Target, [5-(aminomethyl)furan-3-yl]methyl phosphate kinase: MGNAKCKRKVILKLGGSLIEKSRDILRVLVDYARERDGDKNRDFTLVLIPGGGPFAETVRNISATMSIPDETAHWMAVLAMHQYGFFLAACSGDGETGIPLVESVDEDEIDRAGPICILLPYKILKQDDCLPHTWDVTSDTIAAFVANRLGEKRFIKLTDVDGIQDKKSGHLIEKIRANELAGKQAAGLNCIDAELPGFLMQTKMSCIIVNGNYPNRIIDAIEEKENVNKTVCTKIF

Starting design, a 78-residue minibinder: MTLVEQQKQAHENEDYNRASILLAQVGEELEEKYPNPEAYLEDEAYHEAMDDYYVMEINLKHALFELKREGKEPKKSQ

A model of the two together, with the target as the first chain:
Amino acid sequence: MGNAKCKRKVILKLGGSLIEKSRDILRVLVDYARERDGDKNRDFTLVLIPGGGPFAETVRNISATMSIPDETAHWMAVLAMHQYGFFLAACSGDGETGIPLVESVDEDEIDRAGPICILLPYKILKQDDCLPHTWDVTSDTIAAFVANRLGEKRFIKLTDVDGIQDKKSGHLIEKIRANELAGKQAAGLNCIDAELPGFLMQTKMSCIIVNGNYPNRIIDAIEEKENVNKTVCTKIF
Amino acid sequence: MTLVEQQKQAHENEDYNRASILLAQVGEELEEKYPNPEAYLEDEAYHEAMDDYYVMEINLKHALFELKREGKEPKKSQ
Repeated sequence: MGNAKCKRKVILKLGGSLIEKSRDILRVLVDYARERDGDKNRDFTLVLIPGGGPFAETVRNISATMSIPDETAHWMAVLAMHQYGFFLAACSGDGETGIPLVESVDEDEIDRAGPICILLPYKILKQDDCLPHTWDVTSDTIAAFVANRLGEKRFIKLTDVDGIQDKKSGHLIEKIRANELAGKQAAGLNCIDAELPGFLMQTKMSCIIVNGNYPNRIIDAIEEKENVNKTVCTKIF
Repeated sequence: MTLVEQQKQAHENEDYNRASILLAQVGEELEEKYPNPEAYLEDEAYHEAMDDYYVMEINLKHALFELKREGKEPKKSQ
């Protein structure tokens, strides 16, 4: 009998800066997801969104040096996320196939792929093409867009820093409203893509920025354990 | 009618040139009302106004992008 109720989706964007740690991060996530698979207390599927990694950096360099139109560069950068996604899928293997790849926001297809999948966004963005084709939209906003189309109100950004640091004090910002962050970007703060704060406000979504080098922080973010452990992260709301 | 209501009406009427002018005026009005944003970080009315402003900005940005994709120019000011 098929599942009449789809599972919750936990969206994680794996930043390209974590490419050298990706095997360790994916091993943690795969073990976590498979241990929870079939556990009725764990009613969710992990959905990984690949960042652009070194592949998107190549597109950025070519675009700058060869004057490629933003329209073309946008789609090349989206396909760079696919290249990173294939790399991540291969990194997760342990004598078996890697993490399954999906190309849609069909909740049943995602759940049938397994307890964890890598989502490749090109087809989704082509079919629902409402984001600007500029460098203001990168993997951050694309991950938020996917989370929104899956009916989720949050996503987790995995990166190589602890979160957003206040430029004046140097202290970690634990919570910040999206409108405050938009103002800071106008003043030169460059920790997320330029579209994300507006997208979060428009959709009433949140984002948690977590250092992916610390597995316990990743799991705490997935499980939303804010009051039990002092998890080092930034929440944008 | 407030500047915010005028901006949203211009946007709804697809008068994006006027919507852009009105958005800038809304921004100026907010700067006058809230001259030191750090003093208002706990003020719900401030955050609601700023959220509304940024949502109007991104909605206009997306509408202009859609026109450009269709090979069109913004419609006449009204």

The binder lay against the target mainly through its third helix. The early part of that helix met the target's strand residue Arg177 and helical residues Asn179, Glu180 and Ala182. Its middle faced Glu195, Gly198, Met201 and Gln202, also helical, and its far end reached the target loop containing Asp129 to Asp136. All structures and changes in binding described here were computed rather than measured. Each variant carried one binder substitution and was compared with the current lead, initially the starting design.

## Variant 1: M50K

Placed in the starting design, M50K shifted predicted binding very unfavorably. The binder's Met50, in helix 3, had packed against the target's Asn179, and lysine did likewise. However, binder Leu41 and His47 lost touch with Glu180, and Ile58 with Glu195, while Val55 gained Gln202. A charge in place of the nonpolar methionine may have unsettled the surrounding fit.

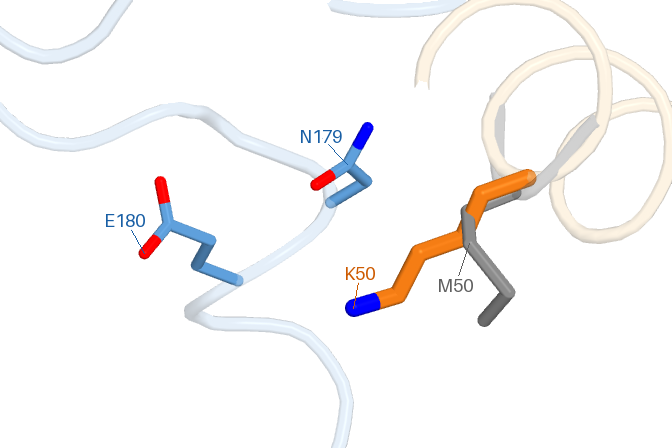
M50K beside target Asn179 and Glu180, with the old side chain in gray, the new one in orange and target residues in blue. Here and below, any dashes link polar atoms that lie close in one sampled model; the text goes by what most predictions agree on, which may be fewer bonds.

## Variant 2: Y54H

The computed effect of Y54H on binding was strongly unfavorable. Histidine at this helix 3 position touched the same target residues as tyrosine: Asn179, Ala182 and Met201. Nearby, binder Asp51 lost its packing on Met201, and Ile58 came away from Glu195 and Gln202. The smaller, more polar ring probably filled this partly hydrophobic surface less well.

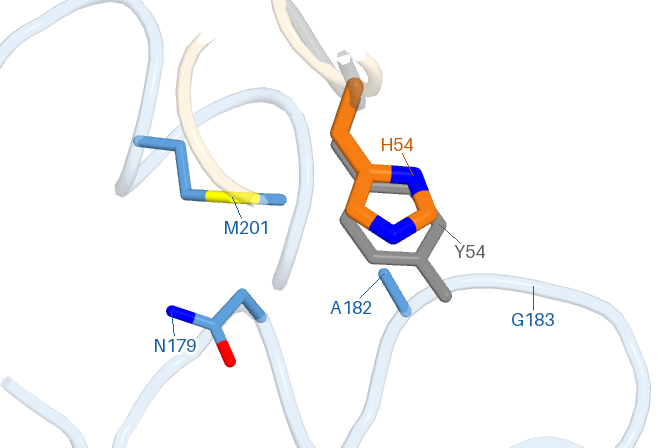
Y54H with target Asn179, Ala182, Gly183 and Met201.

## Variant 3: H47W

In silico, the affinity of the H47W variant fell far below that of the current lead. His47, early in helix 3, had hydrogen-bonded to the target's Asn179 and rested against Arg177 and Glu180. The tryptophan variant could not be placed reliably on the target, so its contacts were unknown. An indole may have been too bulky for this polar niche.

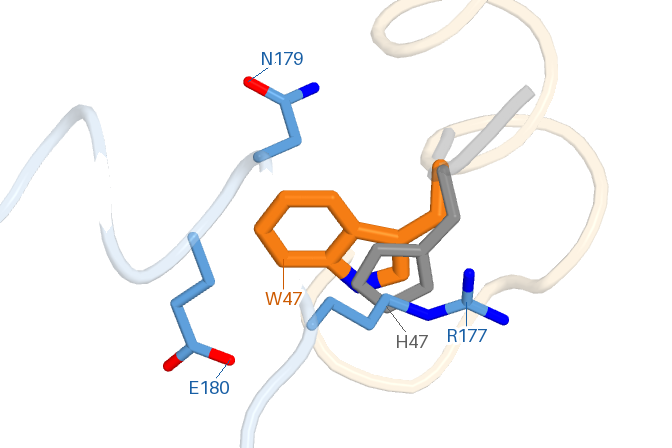
H47W with target Arg177, Asn179 and Glu180.

## Variant 4: N59R

N59R was judged a loss for predicted binding. Asn59, midway along helix 3, had formed a hydrogen bond with the target's Gln202, which arginine only grazed. Binder Val55 picked up Gln202, but Phe65 lost Leu131. The short amide seemed better matched to its partner than a long, charged side chain.

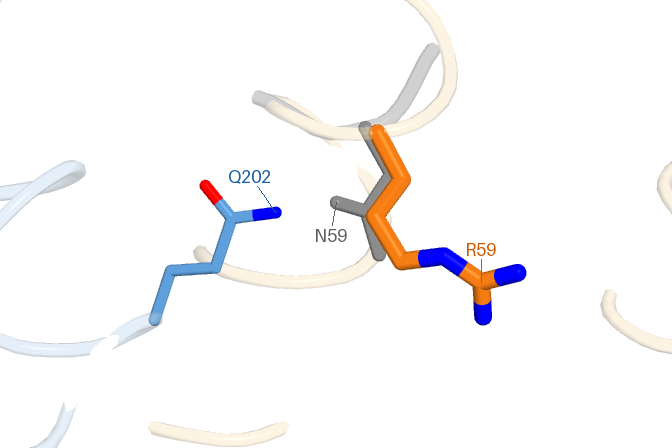
N59R with target Gln202.

## Variant 5: E66F

Following E66F, the binder was expected to hold the target more tightly. Glu66, late in helix 3, had made only glancing contact with the target's Asp129, whereas phenylalanine packed against Cys130 and Leu131. The substitution plausibly helped by removing a carboxylate near another and covering a nonpolar part of the loop.

Elsewhere, binder Arg69 gained a hydrogen bond to His133, His62 packed against Glu195 and Val55 against Gln202, while Phe65 gave up Leu131 and Ile58 gave up Glu195. This variant became the current lead.

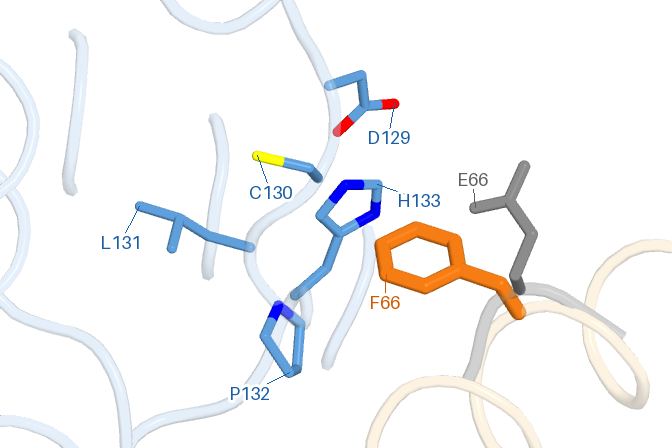
E66F with target Asp129, Cys130, Leu131, Pro132 and His133.

## Variant 6: K61N

Introduced into the current lead, K61N left modelled binding about where it was. Lys61, in helix 3, had formed salt bridges with the target's Asp136 and Glu195, and asparagine made no lasting contact. These ion pairs apparently contributed little, as is common when water competes for the charges. The lead kept Lys61.

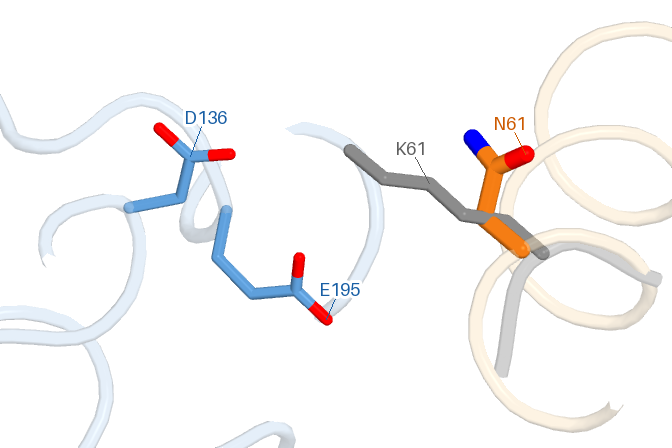
K61N with target Asp136 and Glu195.

## Variant 7: M50H

The predicted effect of M50H on binding was unfavorable. Histidine did not maintain the packing of Met50 on the target's Asn179. Binder Asp51 gained packing there, while His62 lost its packing on Glu195. Together with M50K, this suggested that the position suited a flexible, nonpolar side chain better than a charged or polar one.

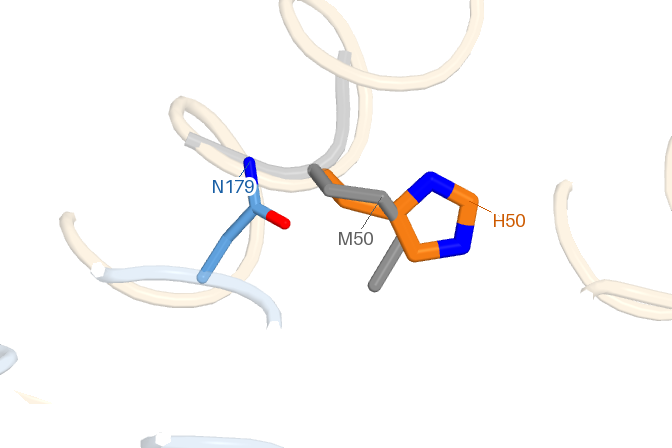
M50H with target Asn179.

## Variant 8: D51G

The computed affinity of the D51G variant declined sharply relative to the current lead. Asp51, in helix 3, had hydrogen-bonded to the target's Asn179 and packed against Met201. Glycine merely brushed Asn179, Ala182 and Gly183, and the binder shifted on the target.

Binder His47 lost Arg177 and its hydrogen bond to Asn179, touching Lys184 instead. Met50 also left Asn179, and Glu44 came up against the like-charged Glu180. Asp51 therefore appeared to hold this end in register, although glycine may also have weakened the helix.

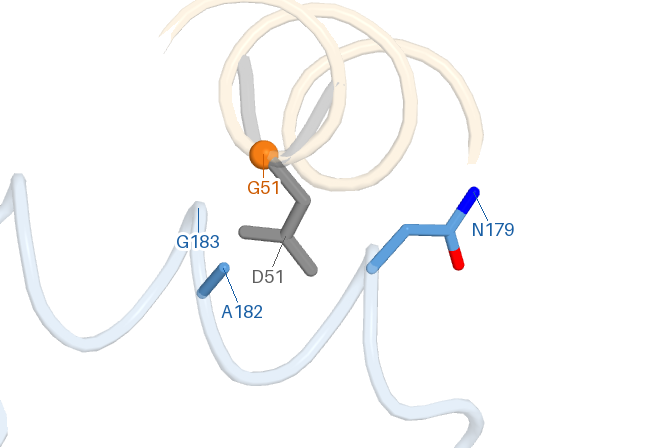
D51G with target Asn179, Ala182 and Gly183, the old binder superposed on the new pose.

## Variant 9: E44V

E44V counted as a heavy loss for predicted binding. In the current lead, Glu44, near the start of helix 3, formed a salt bridge with the target's Arg177. No dependable bound arrangement emerged for the valine variant. Loss of the charge pair was one possible cause, and valine's modest helix propensity another.

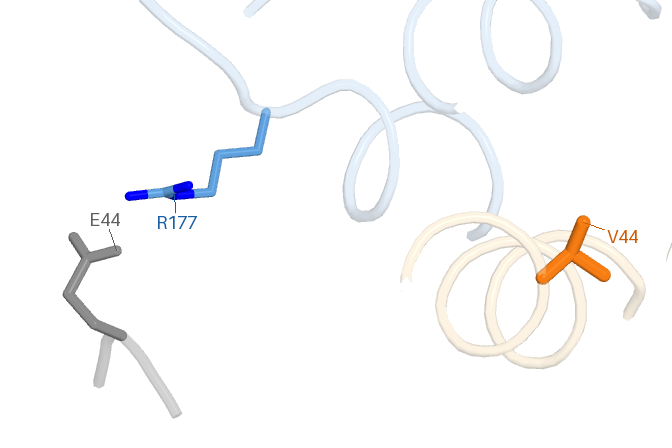
E44V with target Arg177, the variant superposed on the earlier design's pose.

## Variant 10: R69V

With R69V, the binder was expected to bind about as tightly as the current lead. Arg69, at the far end of helix 3, had formed salt bridges with the target's Glu71 and Asp129, and had both hydrogen-bonded to and packed on His133. Valine kept none of these contacts. New packing of binder Ile58 on Glu195 and Phe66 on Pro132 may have compensated, or the arginine may have added little. Arg69 was retained.

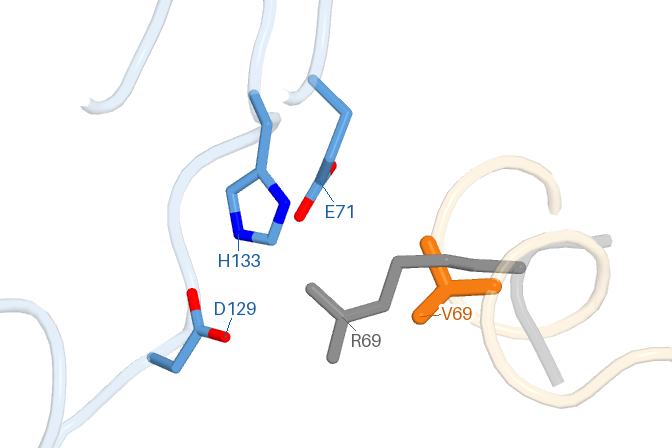
R69V with target Glu71, Asp129 and His133.

## Variant 11: I58T

Placed in the current lead, I58T shifted predicted binding favorably. Ile58, in the middle of helix 3, had rested on the target's Gly198, whereas threonine packed against Gln202. No new hydrogen bond appeared, and the contacts alone did not explain the gain. A smaller side chain may have let the facing helices settle together more easily. This variant, carrying E66F and I58T, became the current lead.

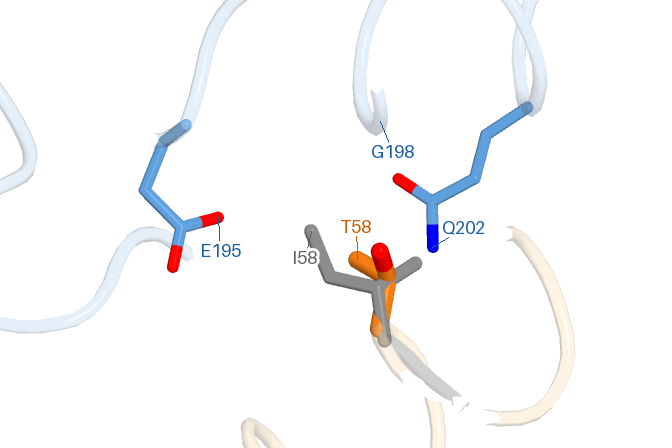
I58T with target Glu195, Gly198 and Gln202.

## Variant 12: Q25A

The modelled effect of Q25A on binding was essentially nil. The position lay in binder helix 2, where neither glutamine nor alanine made persistent contact with the target. Alanine is generally well accommodated in helices, consistent with this tolerance. The substitution was not carried forward.

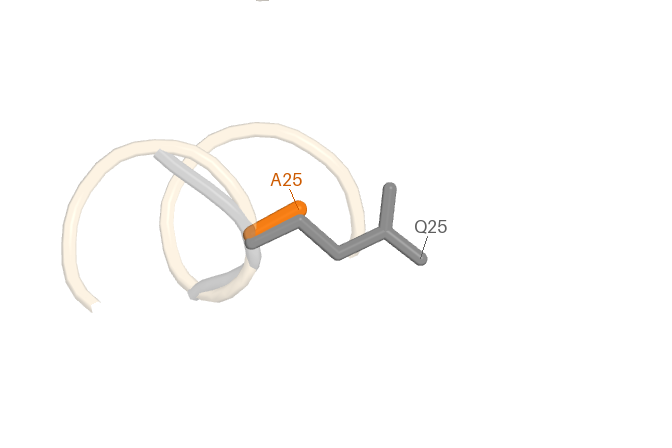
Q25A, with no target residue close enough to be drawn.

## Variant 13: P35G

In silico, the affinity of the P35G variant was on par with the current lead. Pro35 sat in a binder loop, and neither it nor glycine engaged the target. Any added backbone flexibility appeared not to matter at the interface. The lead kept Pro35.

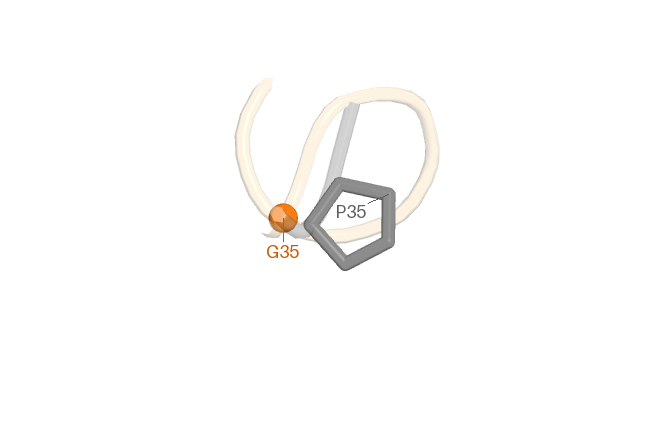
P35G, with no target residue near enough to be shown.

## Variant 14: Y54N

Y54N was judged a major loss for predicted binding. Where binder Tyr54 had spanned the target's Asn179, Ala182 and Met201, asparagine reached only Met201. As with Y54H, a smaller and more polar residue fared much worse, suggesting a need for a large aromatic surface. Neither variant isolated the role of the tyrosine hydroxyl.

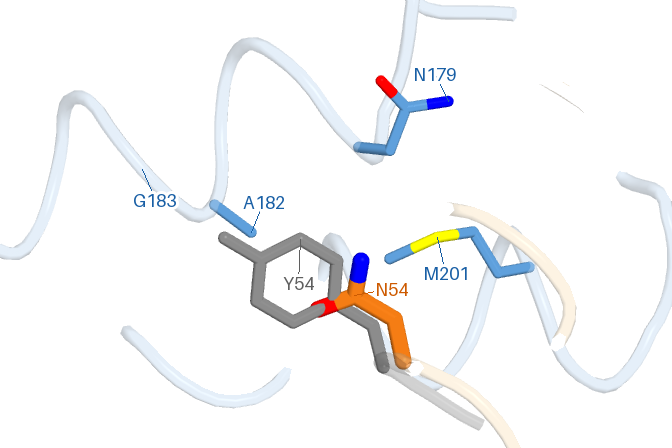
Y54N with target Asn179, Ala182, Gly183 and Met201.

## Variant 15: T58V

Following T58V, predicted binding remained about as tight as in the current lead. Valine packed against the target's Gln202 just as threonine had, and binder Lys61 regained a salt bridge with Asp136. Because the two residues are similar in shape, the earlier gain over isoleucine probably reflected size more than the hydroxyl. Thr58 was retained.

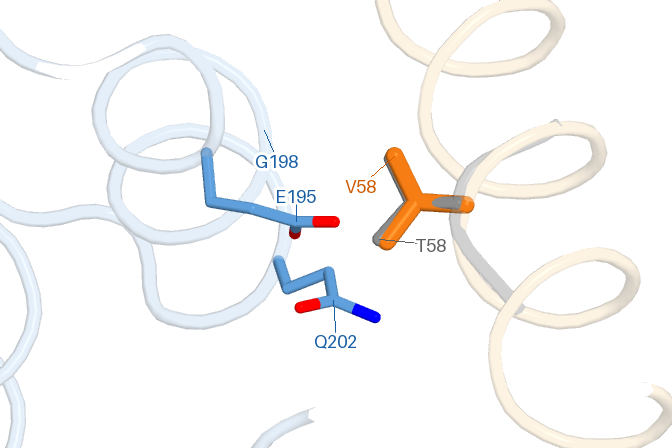
T58V with target Glu195, Gly198 and Gln202.

## Final design and preferences of the site

The best design overall combined E66F and I58T. It was predicted to bind better than the starting design, and its interface was modelled with confidence.

Final sequence: MTLVEQQKQAHENEDYNRASILLAQVGEELEEKYPNPEAYLEDEAYHEAMDDYYVMETNLKHALFFLKREGKEPKKSQ

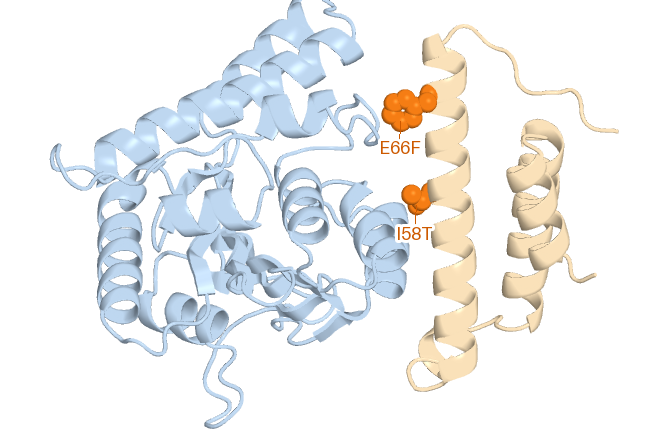
The final complex, with the target in pale blue, the binder in pale orange and the side chains that differ from the start as orange spheres.

The predictions favored a binder whose third helix was anchored around the target's Asn179. This called for hydrogen bonds from His47 and Asp51, flexible nonpolar packing from Met50, and the large ring of Tyr54 across Asn179, Ala182 and Met201. Glu44 was also best kept, possibly for its pairing with Arg177.

Opposite the target's Gln202, they favored a small β-branched residue at binder position 58, either threonine or valine, and a short hydrogen-bonding amide at 59. At the target loop, phenylalanine at 66 was preferred to glutamate and covered Cys130 and Leu131. Binder Val55, His62 and Phe65 also lined the interface but were not varied. Lys61 and Arg69 were individually replaceable despite their salt bridges, as were the noncontacting Gln25 and Pro35.

The predictions argued against valine at 44, a bulky ring at 47, charged or polar residues at 50, glycine at 51, smaller polar residues at 54 and a long cationic side chain at 59.